Mutating a nanobody against a Bacteroidota protein

The target was a carboxypeptidase regulatory-like domain-containing protein from Bacteroidota, or possibly one domain of it.

Target sequence: MFLLLISCGSKPNDFYQGLVMDKNGNLIENVSIFEEYDTENRLKTNKKGYFKLNRTSDRIQSLVFVKEGFKTDTIPTVWAQHGEKLNYQFIKNDTTVVRLKTVKSK

Starting nanobody, numbered sequentially rather than by an antibody scheme: QVQLVESGGGLVQPGGSLRLSCAASGFSLRLALMNWYRQVPGQGLEWVTSISQGGLTNYADSVKGRFTVSRDNPKSTVSLQMNSLKPEDTGVYYCMAFGVDPDGSMHWGQGTQVTVSS

Structure prediction before any mutation:
Amino acid sequence: MFLLLISCGSKPNDFYQGLVMDKNGNLIENVSIFEEYDTENRLKTNKKGYFKLNRTSDRIQSLVFVKEGFKTDTIPTVWAQHGEKLNYQFIKNDTTVVRLKTVKSK
Amino acid sequence: QVQLVESGGGLVQPGGSLRLSCAASGFSLRLALMNWYRQVPGQGLEWVTSISQGGLTNYADSVKGRFTVSRDNPKSTVSLQMNSLKPEDTGVYYCMAFGVDPDGSMHWGQGTQVTVSS
């Protein structure tokens, strides 16, 4: 596990936001989204596949995306490339698009 | 009033290129996630690409490496450069804006026809 605590990029907002779709661009309602380490902080995407999840801490953590029929995905909100500045997603003024993969069983 | 108008479609041979443009009015382009969708004959509406307010791009697997989306906020335009076109790219291409309204409404253009055929 490699943890980078130094920030040189844009500051995150008080909330995460994004759009959730399948591989074909169909927007996905009722995707459950929660913070990886603060799992009680969660909500579901609306009819347009949109979510806006308030942050509960300054901790760097991923978001978990859960919907029956789709593979669960855990997506970093911040990542670092070899000592370079941090890259942020799901931020207030920069909508992140999440593409979930279907579970192909039955 | 939010308005999106696509242009630049046409007939092109396989392997050719086209550049689509989406002219936006009635809102500040910098506020929106901008998207391209296409309606392919015999298939439903298919997402092609998105460009975020901050310039982050995402592409459908079928177009990655061949298509490039860009935005010019001062000119209120979004462009889609389409290279190495294939017959499968034939369809009506729509521009869509998200994030203009607080309720999550999506605003669509009327579309521009792209035909890739010998």

All structures and binding outcomes described here were predicted by computation, not measured.

Round 1 made two mutations in the nanobody's CDR3, D103T and M106I. D103 had no steady contact with the target, while M106 lay against target L27. The pair was predicted to strengthen binding and became the reference, the best design so far, on which new mutations were made and judged. I106 now packed against target K48, T103 grazed the same lysine, and framework Y37 gained a contact with target G25. Isoleucine may suit the hydrocarbon stem of a lysine, but neither mutation was tested alone.

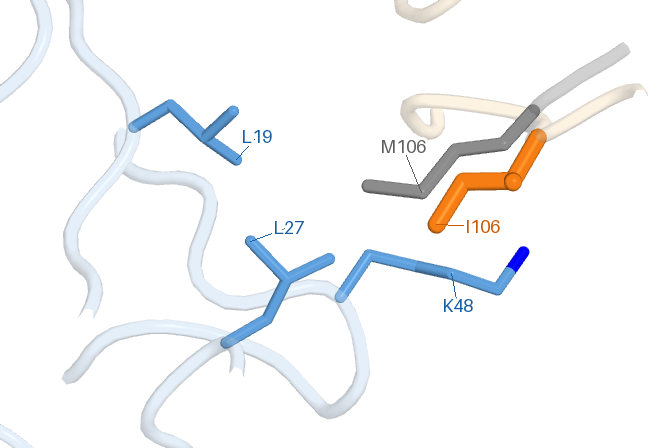
M106I with target L19, L27 and K48, showing the old side chain in gray, the new one in orange and target residues in blue. Dashes in these pictures mark polar contacts in a single prediction; only those that persist from model to model count as bonds in the text.

Round 2 tried P102E, at a CDR3 proline with no lasting target contact. Predicted affinity stayed about the same, and the reference was kept. The glutamate found no partner either, which probably explains why the added charge mattered so little.

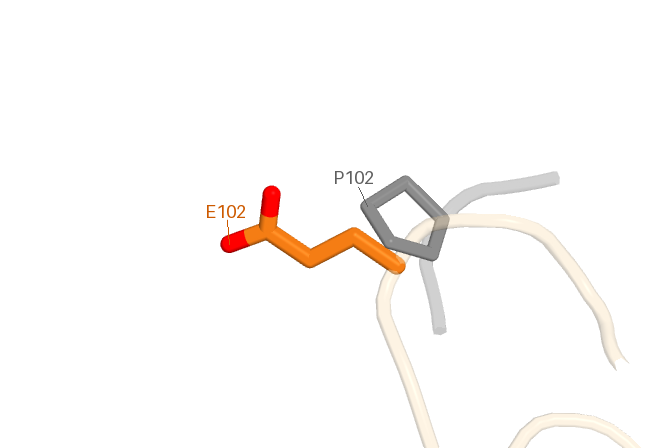
P102E, with no target residue near enough to draw.

Round 3 introduced L33M in CDR1, where the leucine rested on target L19, T95 and V97. The mutation was predicted to weaken binding and was dropped. Methionine touched the same residues, and binder F98 even gained a contact with target T95, so the contacts did not explain the loss. Perhaps the branched leucine fitted this largely nonpolar patch better than a more flexible chain.

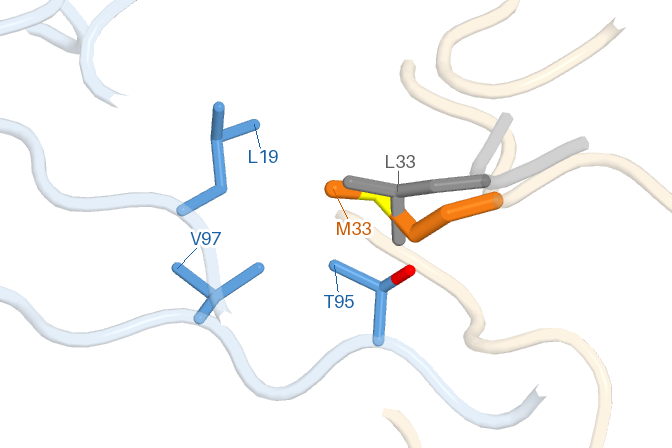
L33M beside target L19, T95 and V97.

Round 4 made F98M in CDR3, replacing a ring that packed against target L19 and Y50. Predicted affinity fell sharply, and F98 stayed. Methionine kept the contact with L19 but lost the one with Y50, suggesting that covering this target tyrosine was an important part of the interface.

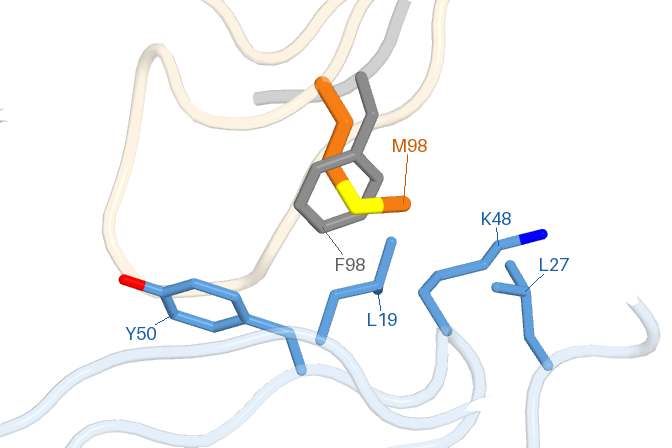
F98M with target L19, L27, K48 and Y50.

Round 5 turned to CDR2 with Q53K. The glutamine lay against target N93 and D94 and hydrogen-bonded to both the backbone and the side chain of target T95. The variant was predicted to bind far more weakly and was discarded. It could not be placed on the target with confidence. A glutamine amide can both donate and accept hydrogen bonds, whereas a lysine side chain only donates, so the bonds to T95 may have been hard to keep.

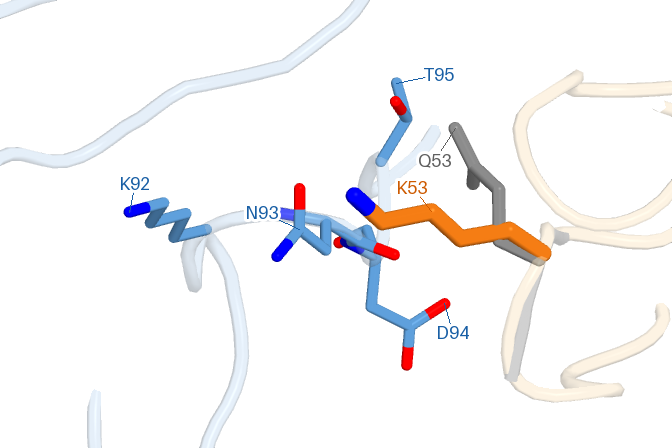
Q53K laid onto the earlier design's pose, with target K92, N93, D94 and T95.

Round 6 tested F98V, again replacing the ring that met target L19 and Y50. This was predicted to be very harmful, and the reference stood. No reliable binding arrangement emerged. Valine is hydrophobic but much shorter than phenylalanine, and it probably could not span the two target residues.

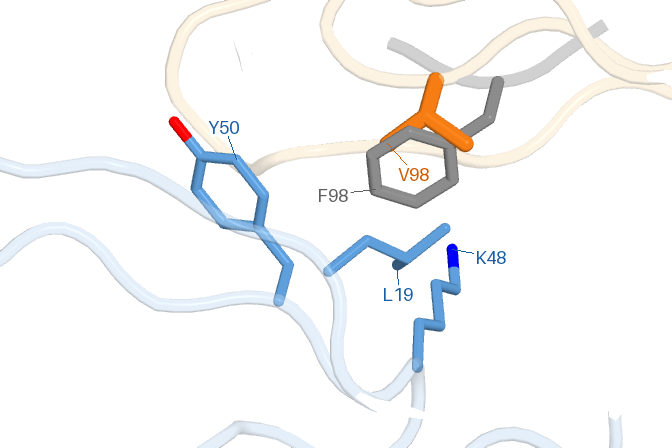
F98V near target L19, K48 and Y50.

Round 7 made L33N, at the leucine seated on target L19, T95 and V97. Predicted affinity dropped steeply, and the mutation was set aside. The modelled complex was too uncertain to assign contacts. Asparagine resembles leucine in shape, but burying its polar amide against leucine and valine would probably cost hydrogen bonds to water without replacing them.

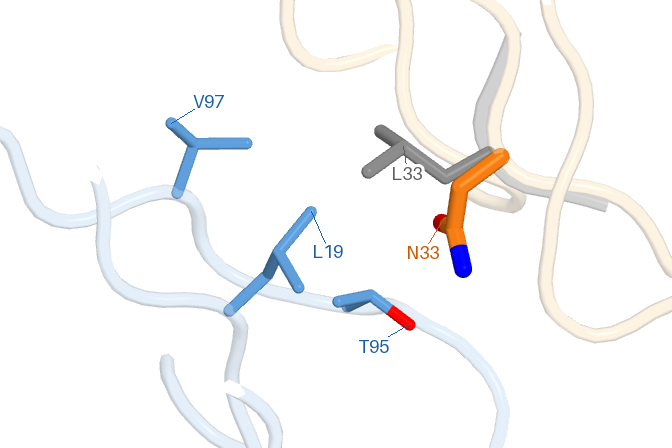
L33N superimposed on the earlier design's pose, with target L19, T95 and V97.

Round 8 combined L33Q with I106V. L33 covered the patch of target L19, T95 and V97, and I106 leaned on target K48. Together the mutations were predicted to weaken binding greatly, and neither was kept. The variant had no dependable placement on the target. Another polar amide at position 33 was the likelier cause, given L33N, although shortening residue 106 may have contributed.

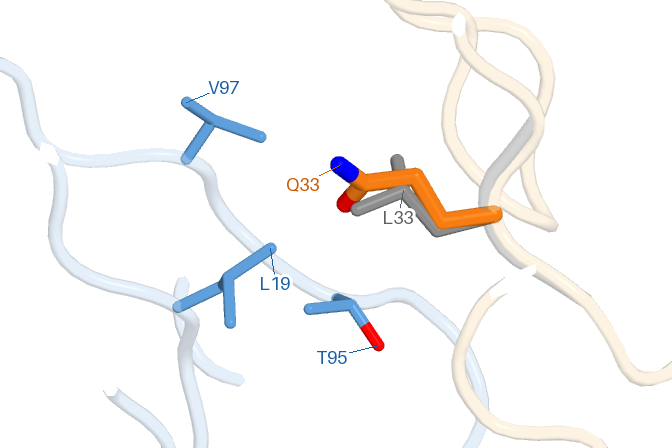
L33Q laid onto the earlier design's pose, beside target L19, T95 and V97.

Round 9 paired S50T in CDR2 with S105K in CDR3. S50 only brushed target V97, and S105 only brushed target K48. The pair was predicted to bind much more weakly and was rejected. With no trustworthy model of the complex, the cause remained open. Threonine may have crowded the space near V97, or the new lysine may have been repelled by K48.

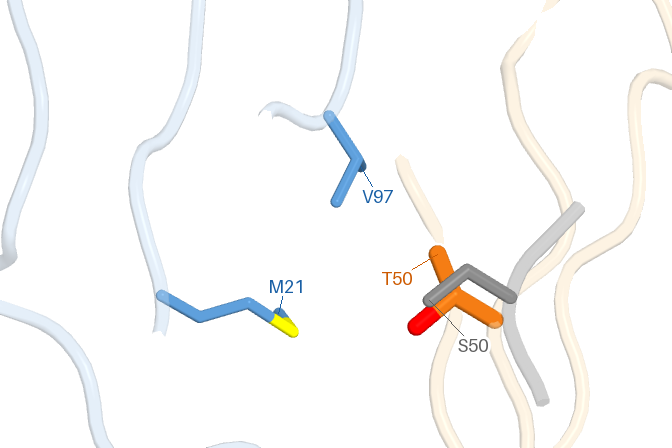
S50T with target M21 and V97.

Round 10 brought together G54I and P102A. The backbone of G54, in CDR2, hydrogen-bonded to target D94, while P102 had no steady partner. The modelled interface deteriorated, so the reference was unchanged. I54 packed against D94 but lost the backbone bond, and A102 made no lasting contact. Binder Q53 gained a backbone bond to D94, and binder F98 reached target T95. Since position 102 had tolerated glutamate, the lost bond at position 54 was a plausible cause, though it was not isolated.

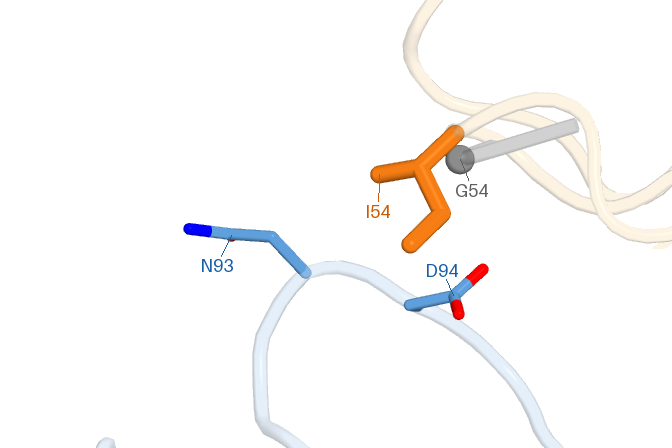
G54I next to target N93 and D94.

Round 11 tried P102I alone, at the proline that held no steady contact. It was predicted to be harmless but no real help, and was not adopted. Isoleucine did not engage the target, although binder Q53 again gained a backbone bond to target D94. Similar results for a charged and a hydrophobic residue suggested that this side chain lay outside the interface.

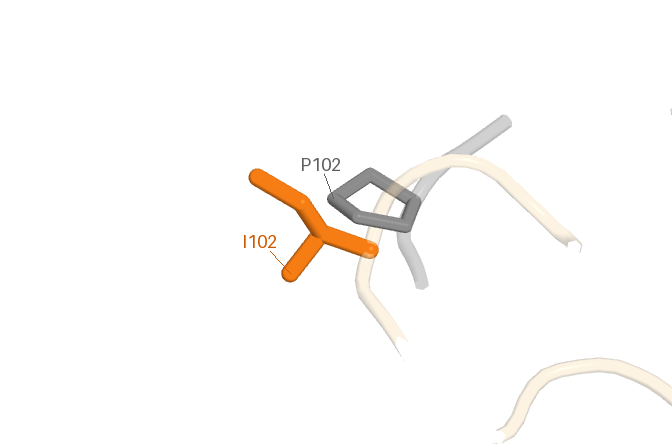
P102I, with no target residue close enough to show.

Round 12 combined F98M with S105H. F98 sat against target L19 and Y50, and S105 lightly touched target K48. Predicted affinity fell a long way, and both mutations were dropped. The variant's position on the target was uncertain. F98M had already been very harmful in the predictions and could account for this, so little could be learned about the histidine.

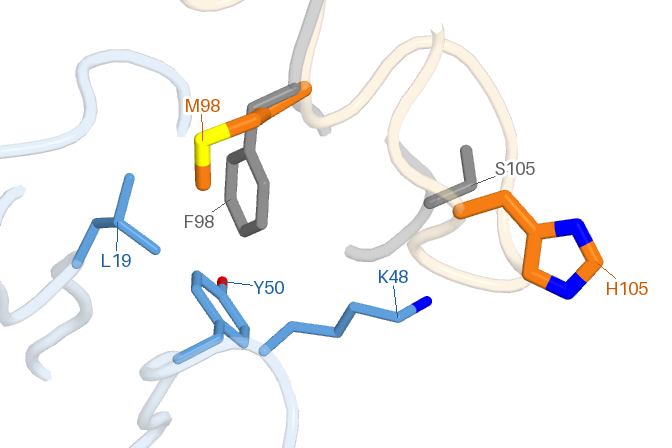
F98M and S105H overlaid on the earlier design's pose, with target L19, K48 and Y50.

Round 13 made G99V, at a CDR3 glycine without a stable target contact. The variant was predicted to bind more tightly and became the reference. V99 made no steady contact itself, but binder V100 now packed against target Y50, and binder T103 formed a backbone hydrogen bond to target N46. A close approach of like charges, binder K64 and target R99, also disappeared. Valine restricts the backbone far more than glycine does, so it may have acted indirectly by shaping the loop.

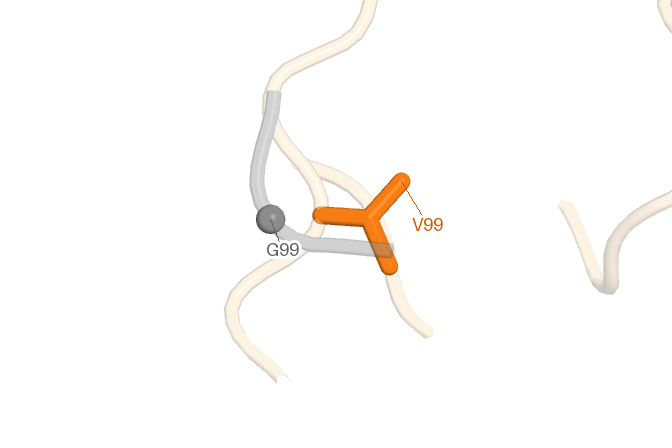
G99V, with no target residue within drawing distance.

Round 14 paired F98L with G104V. F98 contacted target L19 and Y50, and the backbone of G104 hydrogen-bonded to target K48. Predicted affinity was essentially unchanged, and the reference remained. L98 touched only L19, while V104 kept the bond to K48 and added packing against Y50. The bond from binder T103 to target N46 was lost. A loss at position 98 and a gain at 104 may have cancelled, with valine covering the tyrosine that leucine had left.

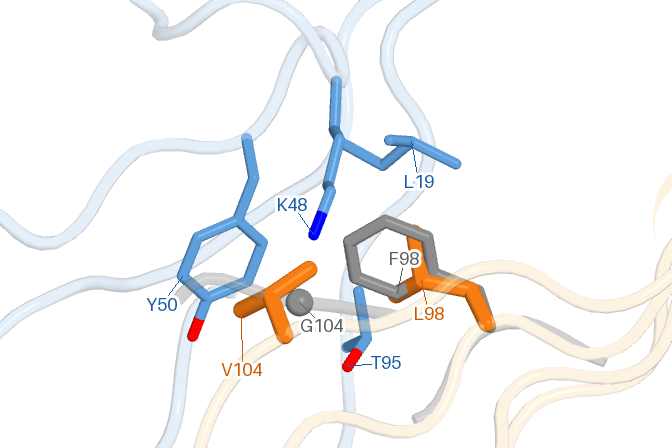
F98L and G104V among target L19, K48, Y50 and T95.

Round 15 made S50R and S52K in CDR2. S50 grazed target V97, and S52 hydrogen-bonded to target D94. The combination was predicted to be strongly harmful and was discarded. No convincing bound structure was found. Although a lysine near an aspartate might seem attractive, two long, charged side chains probably did not fit where serines had been.

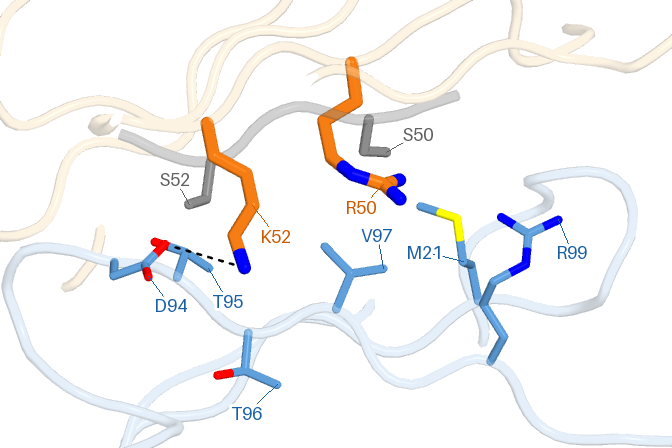
S50R and S52K with target M21, D94, T95, T96, V97 and R99.

Round 16 combined G54K with G104V. Both glycines made backbone hydrogen bonds, G54 to target D94 and G104 to target K48. Predicted affinity rose, and both mutations entered the reference. K54 kept its backbone bond, unlike I54 earlier, and packed against target N93 and D94. V104 also kept its bond and packed against target K48 and Y50, while binder T103 lost its bond to target N46. Adding side-chain contact while preserving these two backbone bonds was the likely benefit, and lysine's charge may suit the acidic D94, but the share of each mutation was unresolved.

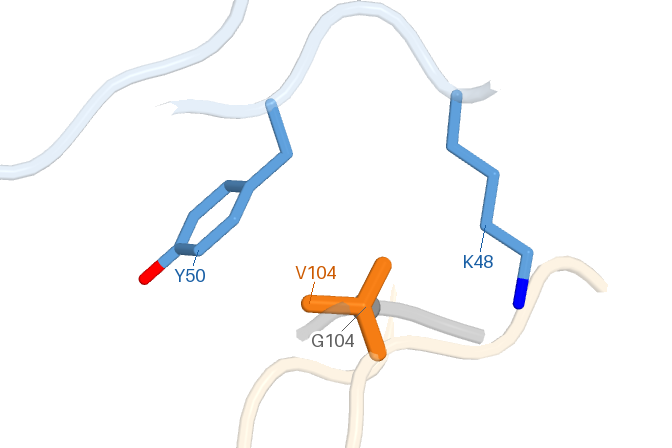
G104V beside target K48 and Y50.

Round 17 tested V100H, at the CDR3 valine resting on target Y50. The modelled interface deteriorated markedly, and valine was retained. Histidine still packed against Y50 and added a hydrogen bond to it, but binder L33 lost contact with target L19. The larger ring may have shifted the nanobody, gaining a local bond at the expense of hydrophobic packing elsewhere.

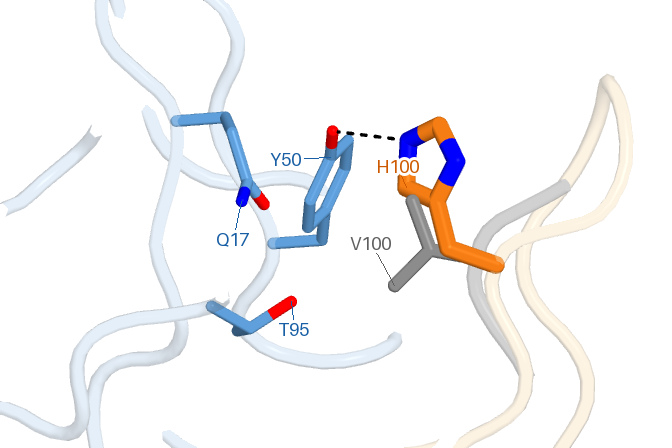
V100H with target Q17, Y50 and T95.

Round 18 joined S50V with V104Y. S50 just reached target V97, while V104 packed against target K48 and Y50 and made a backbone bond to K48. The variant was predicted to bind far more weakly and was not kept. V50 still only grazed V97. Y104 lay against target N46, K48 and Y50 and hydrogen-bonded to N46, but the backbone bond to K48 was gone, and binder L33 again parted from target L19. The bulky tyrosine may have displaced the binder, though S50V could share the blame.

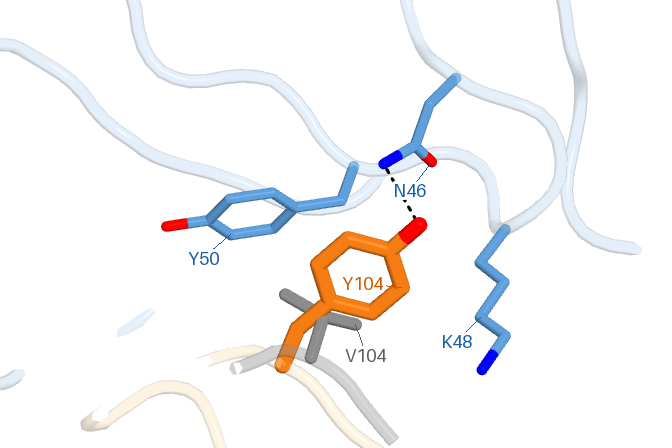
V104Y near target N46, K48 and Y50.

Round 19 made L56F in CDR2 and I106G in CDR3. L56 had no regular target contact, and I106 packed against target K48. Predicted affinity fell heavily, leaving the reference in place. F56 reached target D94, but G106 made no steady contact, and binder F98 lost target Y50. Removing the isoleucine side chain may have loosened CDR3, although an effect of placing phenylalanine beside an aspartate could not be excluded.

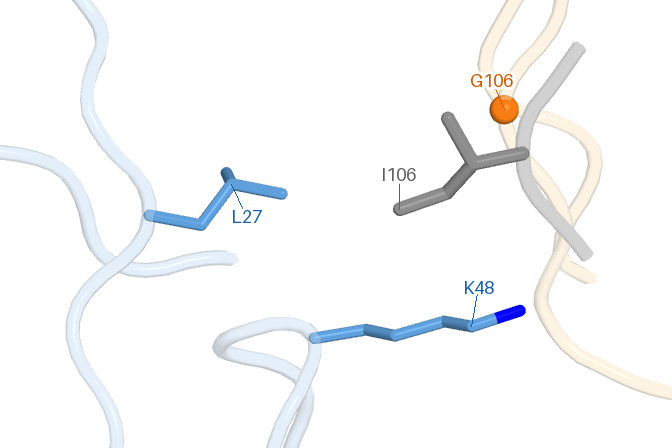
I106G with target L27 and K48.

The best design overall was the reference from round 16, carrying G54K, G99V, D103T, G104V and M106I. It was predicted to bind far more tightly than the starting nanobody, and its interface was modelled with confidence.

Final sequence: QVQLVESGGGLVQPGGSLRLSCAASGFSLRLALMNWYRQVPGQGLEWVTSISQKGLTNYADSVKGRFTVSRDNPKSTVSLQMNSLKPEDTGVYYCMAFVVDPTVSIHWGQGTQVTVSS

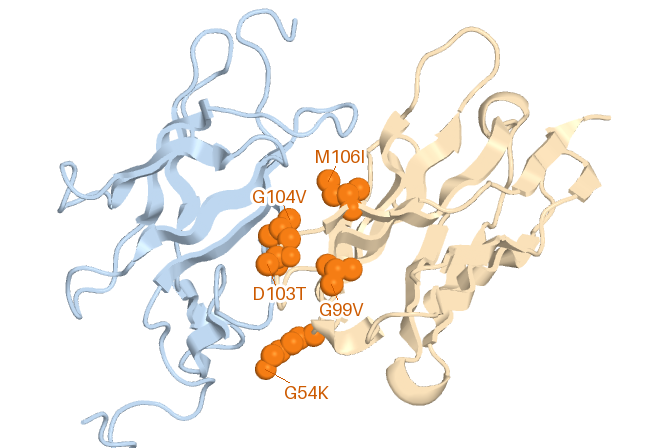
The whole final complex, with the target in pale blue, the binder in pale orange and side chains that differ from the start as orange spheres.

Taken together, the predictions favored a binder that laid well-fitted hydrophobic side chains over target L19, V97 and Y50. At binder position 33 they preferred leucine to methionine and, by a wide margin, to a polar amide. At 98 they favored phenylalanine, with leucine tolerated in a variant that also carried V104. Around target Y50 and K48 they favored the compact, branched V100, V104 and I106 of the binder, perhaps supported by V99, while position 102 seemed indifferent.

At the target loop of N93, D94 and T95, the predictions favored hydrogen bonding, supplied by binder S52, Q53 and a residue at 54, such as lysine, that kept its backbone bond to D94. Framework Y37 and W47 also carried the interface around target N24 and G25, though neither was varied. The predictions argued against lysine at binder position 53, histidine at 100, and changes that pulled binder L33 off target L19 or reduced the cover on target Y50. On the weaker evidence of paired mutations, they also favored keeping the small serines at 50, 52 and 105, and avoiding tyrosine at 104 and glycine at 106.